The binder covers a surface of Diflavin flavoprotein A 5, from Planctomycetota, that is formed by a helical segment, nearby strands and several loops. This surface mixes aromatic and aliphatic side chains with positively charged lysines and arginines. The effects described here, structures and outcomes alike, are a structural model's predictions, plausible but untested by experiment.

The target sequence, which may be one domain of the full protein, is: MALDSTGQEHVARALGRIPSGCSILTVAVGNRRTGVLVSWAQQAAFEPPMVSVGVKKGRPVEQLIDAAGQFVLNLLGENPSAMFKHFGRGFALEEDAFAGLAVEAVPGGVAIPDRVARLSVAVRQKVDAGDHWLYVGEIIDADGGADGAKPYVHLRKNGLSY

The starting design, a minibinder of 87 residues, is: GMTLMQQLFAGADAIENSKKLSKKEKKKELALLLAEMEQKAKKGFEDDKDEYLEGLDIFEDAYPDLFEGNPEAEENLEALQEAVAAQ

A model of the two together, with the target as the first chain:
Amino acid sequence: MALDSTGQEHVARALGRIPSGCSILTVAVGNRRTGVLVSWAQQAAFEPPMVSVGVKKGRPVEQLIDAAGQFVLNLLGENPSAMFKHFGRGFALEEDAFAGLAVEAVPGGVAIPDRVARLSVAVRQKVDAGDHWLYVGEIIDADGGADGAKPYVHLRKNGLSY
Amino acid sequence: GMTLMQQLFAGADAIENSKKLSKKEKKKELALLLAEMEQKAKKGFEDDKDEYLEGLDIFEDAYPDLFEGNPEAEENLEALQEAVAAQ
């Protein structure tokens, strides 16, 4: 089903009003590991506690999420500059996405210290949303962060584009 | 070879970390970098279009000090986003 150009402009504008956070999704399988910025993480359920995350099809991180069956969301705070500089360019699987960063082992994989909170997620479903996969997973461990920590909030100008 | 997005981030890092440039000069150099990147994007690029747009979407918050009080950089970033989207 195709909208005309006016309809697409309204959809893009409306989608752009949905605020999101931003996280580094990190994943490790054996000696392979990577990380990617994601802005489409969302609470999915209370019981068990569940989250969903959208990942564009064909990205290198997809292979590792699928192989691991799990991942970590490192939620970014109000000062995201260092993480945006590091992860904004993207990484191939053969690159060390964590070069120059401290990492820690956690349930679900690896985590990075420059965060305000952490969610360790076991994948339960991989849903075909068209040009993205929607991974739905159970939160198996978490670090809620310090009292008063505030998340980064993101608004897109065009909700039908990155 | 470096993708255009990698060139952009490397150029911005070099500007931000320069010990030769004043704050005002850094802001002007950023605006010039963004204009240069727009012209390169119009000639075509090997980057994945959506990944390039994603990097541009967070670019201002990656370099907040360079964008503060810098309307030319804001305008040039928007022009670059439009050029990438049009490809």

The binder's first helix lies against target Lys85, Gly88 and Arg89. Its third helix runs from target Lys56, Arg59 and Tyr162 across to Leu37, Phe84 and Ser81. Each candidate makes replacements in the template, the best design so far, and is compared with it.

## Candidate 1: positions 54 and 58

For Glu54 to Asn and Ile58 to Leu, predicted binding to the target is much lower. In the third helix, Glu54 forms a salt bridge with target Arg59 and rests against target Tyr162. The shorter, neutral Asn keeps only the tyrosine contact. Leu58 meets target Leu37 and Phe84 just as Ile does, but binder Ala62 loses touch with Phe84. Lost reach toward Arg59 and altered hydrophobic packing may both contribute. The starting design remains the template.

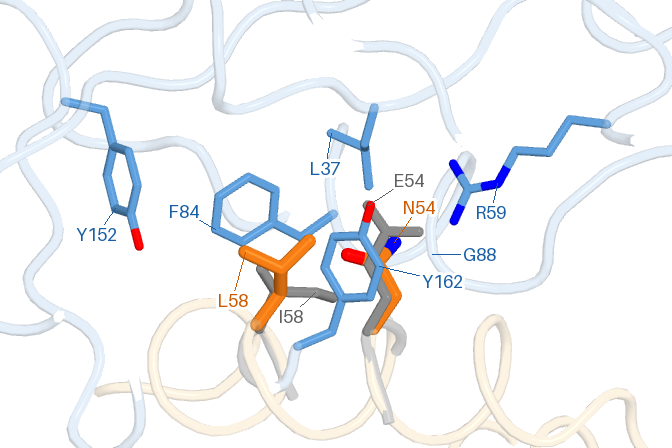
Binder Glu54 to Asn and Ile58 to Leu near target Leu37, Arg59, Phe84 and Tyr162, with old side chains gray, new ones orange and target residues blue. Throughout, dashed lines are the polar contacts of just the one model drawn; the text counts only contacts that most of the models share.

## Candidate 2: positions 16 and 48

Consider Glu16 to Asn and Asp48 to Met. Relative to the template, predicted affinity is sharply lowered. Glu16, in the first helix, pairs with target Lys85, while Asp48, in a loop, only grazes target Lys56. The candidate has no reliable placement on the target, so its contacts are unknown. Removing negative charge beside these lysines is a plausible cause, and neither replacement is kept.

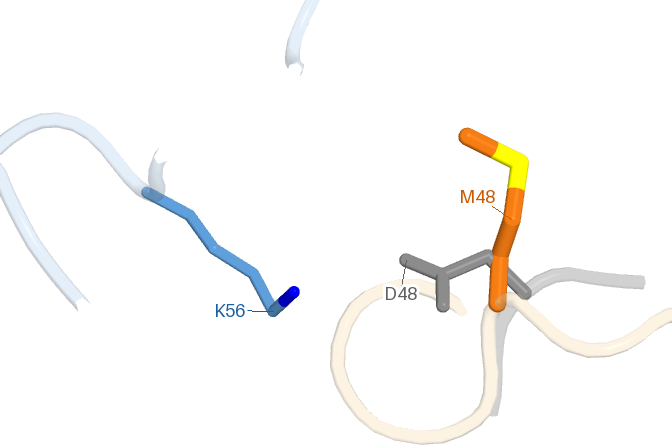
Binder Asp48 to Met beside target Lys56, with the candidate laid onto the template's pose.

## Candidate 3: positions 16 and 54

With Glu16 to Asp and Glu54 to Gln, the candidate is predicted to outperform the template. Asp16 preserves the salt bridge with target Lys85. Gln54 exchanges the salt bridge with target Arg59 for a hydrogen bond and stays against Tyr162. It also contacts target Leu37 and hydrogen bonds to its backbone. Gln is as long as Glu, but its amide can donate hydrogen bonds as well as accept them, which may suit this site. Both replacements enter the template.

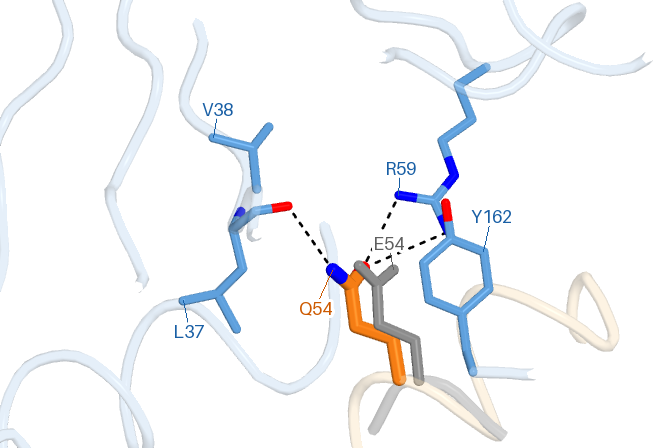
Binder Glu54 to Gln among target Leu37, Val38, Arg59 and Tyr162.

## Candidate 4: positions 62 and 63

For Ala62 to Lys and Tyr63 to His, computed binding is far weaker. Ala62, at the end of the third helix, sits against target Phe84 and makes a backbone hydrogen bond to target Ser81. Tyr63, in the following loop, lies against target Lys85. The model cannot place this candidate with confidence. Lys may crowd a space suited to a methyl group, and His offers the target lysine a smaller, more polar ring. The template is unchanged.

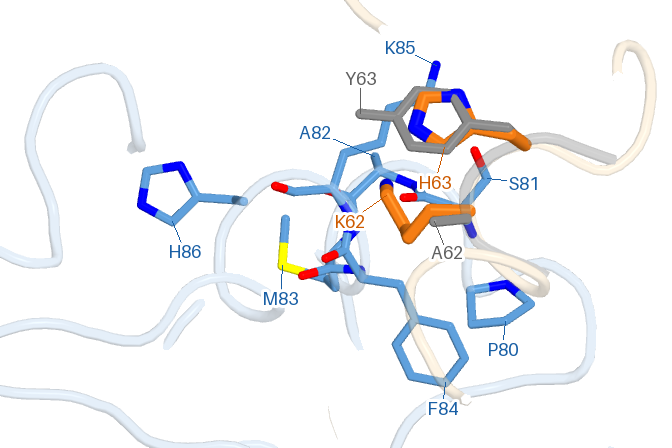
Binder Ala62 to Lys and Tyr63 to His near target Ser81, Phe84 and Lys85, superposed on the template's pose.

## Candidate 5: positions 5 and 61

Consider Met5 to Gln and Asp61 to Pro. The expected affinity is raised above the template's. In the first helix, Met5 simply leans on target Arg89, whereas Gln keeps that contact and hydrogen bonds to the backbone of target Gly88 and Arg89. In the third helix, Pro61 gives up Asp's hydrogen bond to target Tyr152 but still touches that residue and Phe84. An amide against exposed backbone and a nonpolar ring against aromatics are both reasonable matches, though their effects cannot be separated. Both are carried forward.

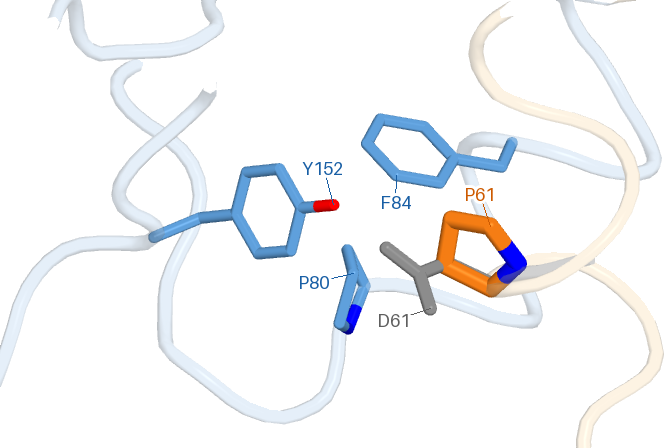
Binder Asp61 to Pro beside target Pro80, Phe84 and Tyr152.

## Candidate 6: positions 13 and 63

With Asp13 to Glu and Tyr63 to Arg, the candidate is predicted to fall far below the template. Asp13, in the first helix, only brushes target Lys85, and Glu retains its charge. Arg63 puts a positive group where an aromatic ring lay against that same lysine. No dependable pose emerges, so repulsion is only a possible explanation. Both replacements are discarded.

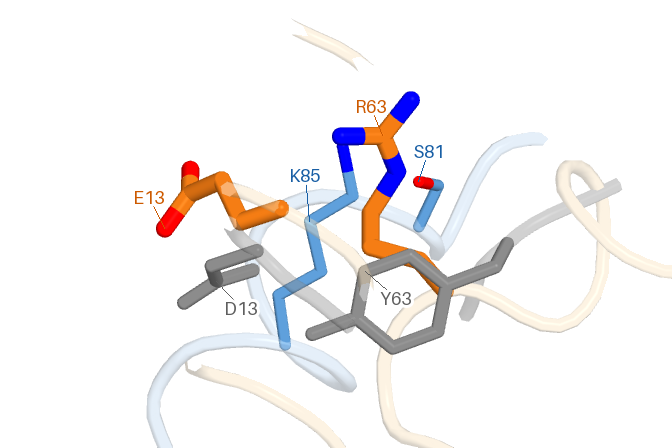
Binder Asp13 to Glu and Tyr63 to Arg near target Ser81 and Lys85, laid onto the template's pose.

## Candidate 7: positions 53 and 62

For Leu53 to Tyr and Ala62 to Ile, modelled binding is much lower. Leu53, in the third helix, rests on target Tyr162, and Ala62 in this template fits against target Phe84 and Lys85. Both new side chains are bulkier, and the candidate's position on the target is uncertain. Ile adds no charge, so size may be the difficulty at position 62, although Tyr53 could also be responsible. The template stands.

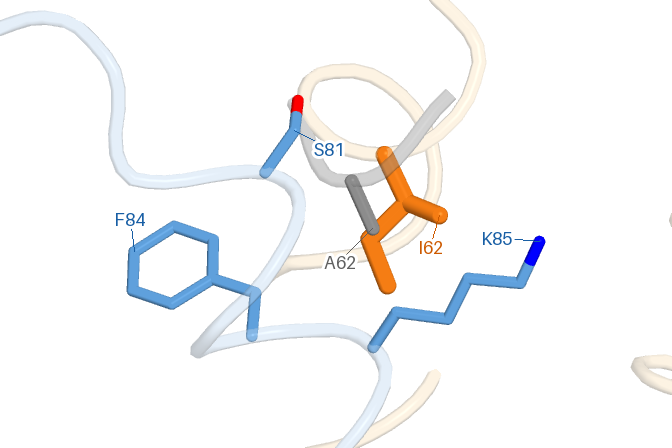
Binder Ala62 to Ile beside target Ser81, Phe84 and Lys85.

## Candidate 8: positions 5 and 13

Consider Gln5 to Asn and Asp13 to Ser. Relative to the template, predicted affinity is raised. Asn5 keeps the hydrogen bonds to the backbone of target Gly88 and Arg89, though it no longer packs against Arg89. Ser13 makes no lasting contact.

Elsewhere, binder Gln6 gains a hydrogen bond to the backbone of target Gly90, binder Asp48 pairs with target Arg59, and binder Pro64 meets target Ser81. Binder Gln54 loses its packing against target Leu37 but retains the hydrogen bond. The smaller side chains may let the binder settle a little differently. This candidate becomes the template.

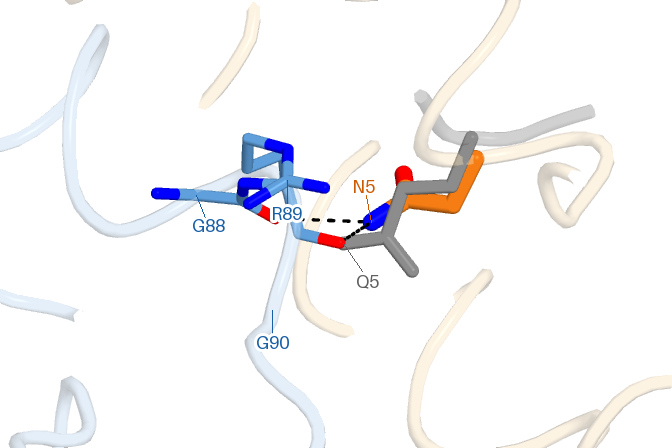
Binder Gln5 to Asn beside target Gly88, Arg89 and Gly90.

## Candidate 9: positions 57 and 64

With Asp57 to Asn and Pro64 to Asn, the candidate is predicted to underperform the template. Asp57, in the third helix, hydrogen bonds to target His154 and lies against Tyr162, whereas Asn only skims target Ser161 and Tyr162. This suggests that the carboxylate is the better partner for the histidine. In the loop, Asn64 loses Pro's contact with target Ser81.

Binder Gln6 also loses its bond to target Gly90, and binder Leu53 leaves Tyr162. Binder Asp48 gains a salt bridge with target Lys56 and Gln54 regains its packing on Leu37, apparently without compensating. Neither replacement is kept.

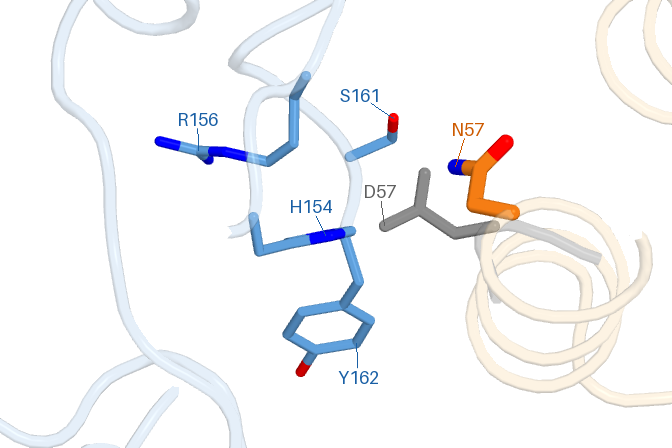
Binder Asp57 to Asn among target His154, Arg156, Ser161 and Tyr162.

## Candidate 10: positions 6 and 50

For Gln6 to Arg and Asp50 to Glu, expected binding is lower. In the first helix, Arg6 keeps Gln's contacts with target Arg89 and Gly90 and adds a salt bridge with target Glu95, but it brings positive charge close to Arg89. In the third helix, Glu50 still touches target Lys56 and Tyr162 but loses Asp's salt bridge to the lysine. Repulsion and the lost pairing may outweigh the gains, which include a salt bridge from binder Glu78 to target Lys157. The template is retained.

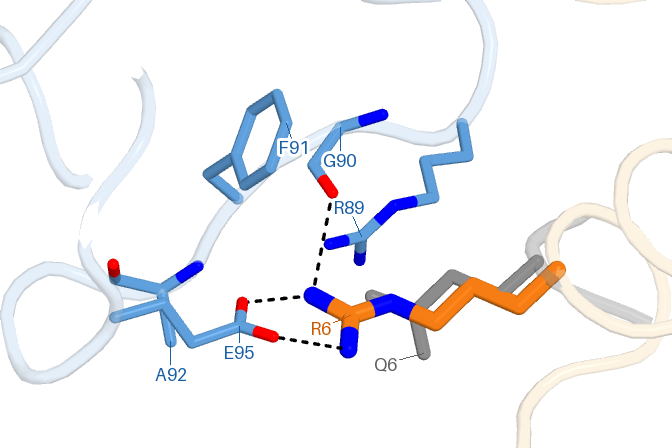
Binder Gln6 to Arg near target Arg89, Gly90 and Glu95.

## Candidate 11: positions 58 and 61

Consider Ile58 to Leu and Pro61 to Asp. The computed affinity is lowered from that of the template. Leu58 again matches Ile's contacts with target Leu37 and Phe84. Pro61 by now touches only Phe84, and Asp keeps this while restoring the packing and hydrogen bond with target Tyr152. However, binder Asp48 loses target Arg59 and binder Pro64 loses target Ser81. The local contacts do not explain the decline, which may reflect a shift of the helix. Ile58 and Pro61 stay.

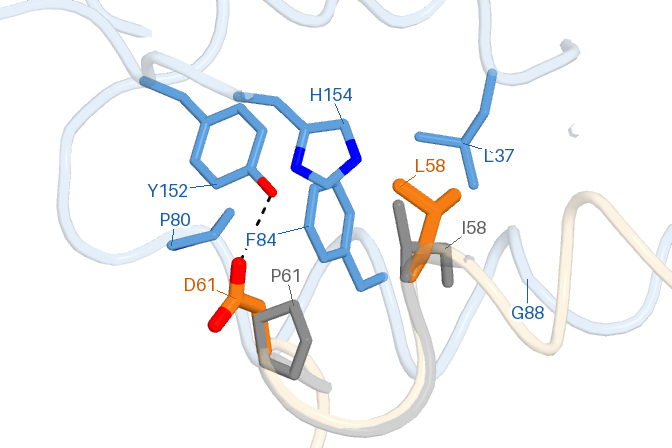
Binder Ile58 to Leu and Pro61 to Asp near target Leu37, Phe84 and Tyr152.

## Candidate 12: positions 53 and 54

With Leu53 to Met and Gln54 to Asn, the candidate is predicted to trail the template. Both new residues still lie against target Tyr162, but Asn54 lacks Gln's hydrogen bonds to target Arg59 and the Leu37 backbone. As in candidate 1, Asn appears too short to reach them. Binder Asp57 gains a salt bridge with target Arg156, yet this does not rescue the candidate, and the template holds.

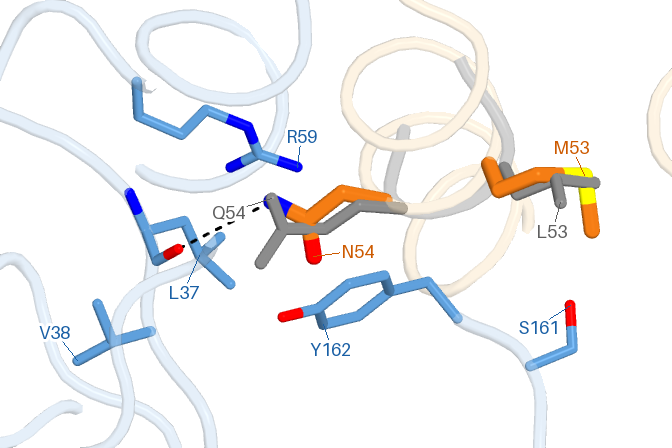
Binder Leu53 to Met and Gln54 to Asn near target Leu37, Arg59 and Tyr162.

## Candidate 13: positions 5 and 63

For Asn5 to Asp and Tyr63 to Lys, predicted binding is far lower, and no trustworthy pose is found. Asp lacks the amide group with which Asn5 probably donates hydrogen bonds to the backbone of target Gly88 and Arg89. Lys63 removes the ring from target Lys85 and sets a like charge beside it. Either could be damaging, and neither is adopted.

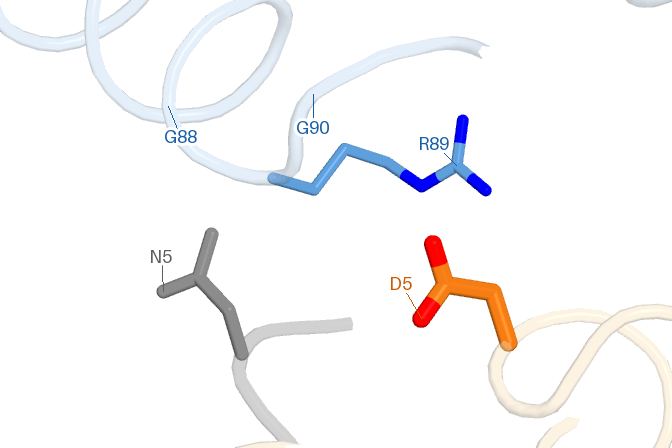
Binder Asn5 to Asp near target Gly88, Arg89 and Gly90, superposed on the template's pose.

## Candidate 14: positions 54 and 62

Consider Gln54 to Asp and Ala62 to Lys. Relative to the template, modelled affinity is greatly lowered, and the binding arrangement is unresolved. Asp54 is shorter than Gln and has no side-chain donor for the backbone of target Leu37. Lys62 again brings bulk and positive charge to the close fit against target Phe84 and Lys85. These likely mismatches cannot be told apart, and both replacements are dropped.

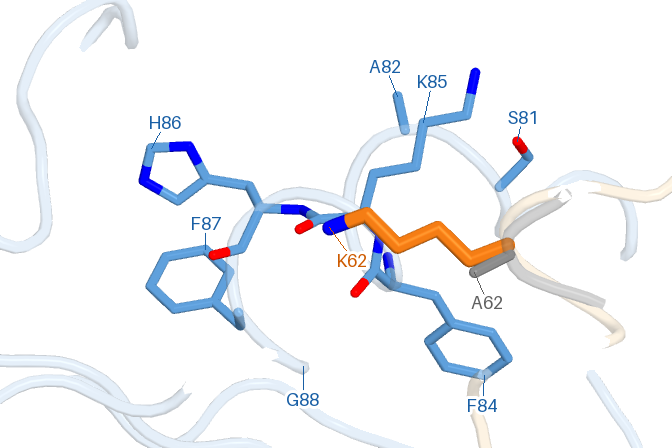
Binder Ala62 to Lys near target Ser81, Phe84 and Lys85, laid onto the template's pose.

## Candidate 15: positions 50 and 62

With Asp50 to Tyr and Ala62 to Tyr, the candidate is predicted to underperform the template by a wide margin. Tyr50 cannot replace Asp's salt bridge with target Lys56, and Tyr62 probably needs more room than target Phe84 and Lys85 allow. The model gives no secure placement with which to check either idea. The template is unchanged.

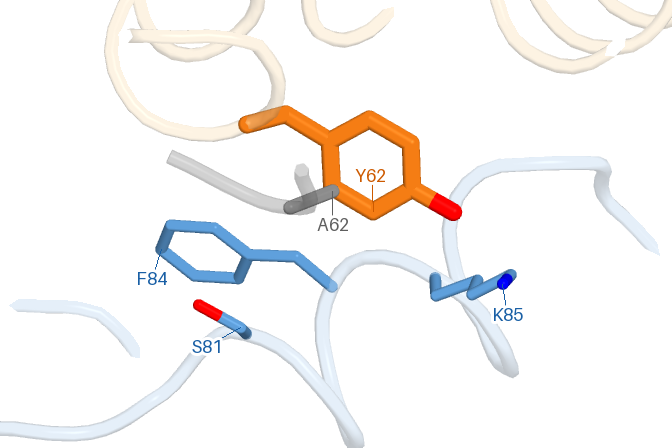
Binder Ala62 to Tyr beside target Ser81, Phe84 and Lys85.

## What the target wants from a binder

The best design overall is candidate 8: GMTLNQQLFAGASAIDNSKKLSKKEKKKELALLLAEMEQKAKKGFEDDKDEYLQGLDIFEPAYPDLFEGNPEAEENLEALQEAVAAQ

It differs from the start by Met5 to Asn, Asp13 to Ser, Glu16 to Asp, Glu54 to Gln and Asp61 to Pro. Its interface is modelled with confidence, and its predicted binding is far better than that of the starting design.

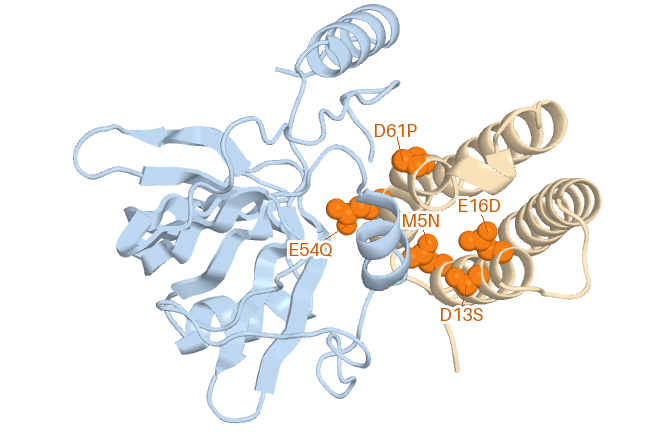
The final complex, with the target pale blue, the binder pale orange and side chains that differ from the start as orange spheres.

Because every candidate changes two residues, preferences at single positions remain inferences. On the binder's first helix, the predictions favor neutral amides at positions 5 and 6 for the target backbone from Gly88 to Gly90, and an acid at 16 for target Lys85. Binder Phe9, never varied, packs against target Lys85, Gly88 and Arg89.

In and around the third helix, they favor Asp at 48, 50 and 57, facing target Arg59, Lys56 and His154 respectively. Gln54 has the length and the amide to link target Arg59 with the Leu37 backbone. Nonpolar contact comes from binder Leu53 on target Tyr162, Ile58 on Leu37 and Phe84, and Pro61 on Phe84. Beyond these, the preferred residues are a small Ala at 62, an aromatic Tyr at 63 against target Lys85, and Pro at 64 beside target Ser81.

The predictions argue against enlarging position 62 or exchanging Tyr63 for His, Arg or Lys, since every such candidate loses a reliable pose. They also discourage shortening position 54, using Leu at 58, removing the acids that face the target, and placing positive charge near target Lys85 or Arg89.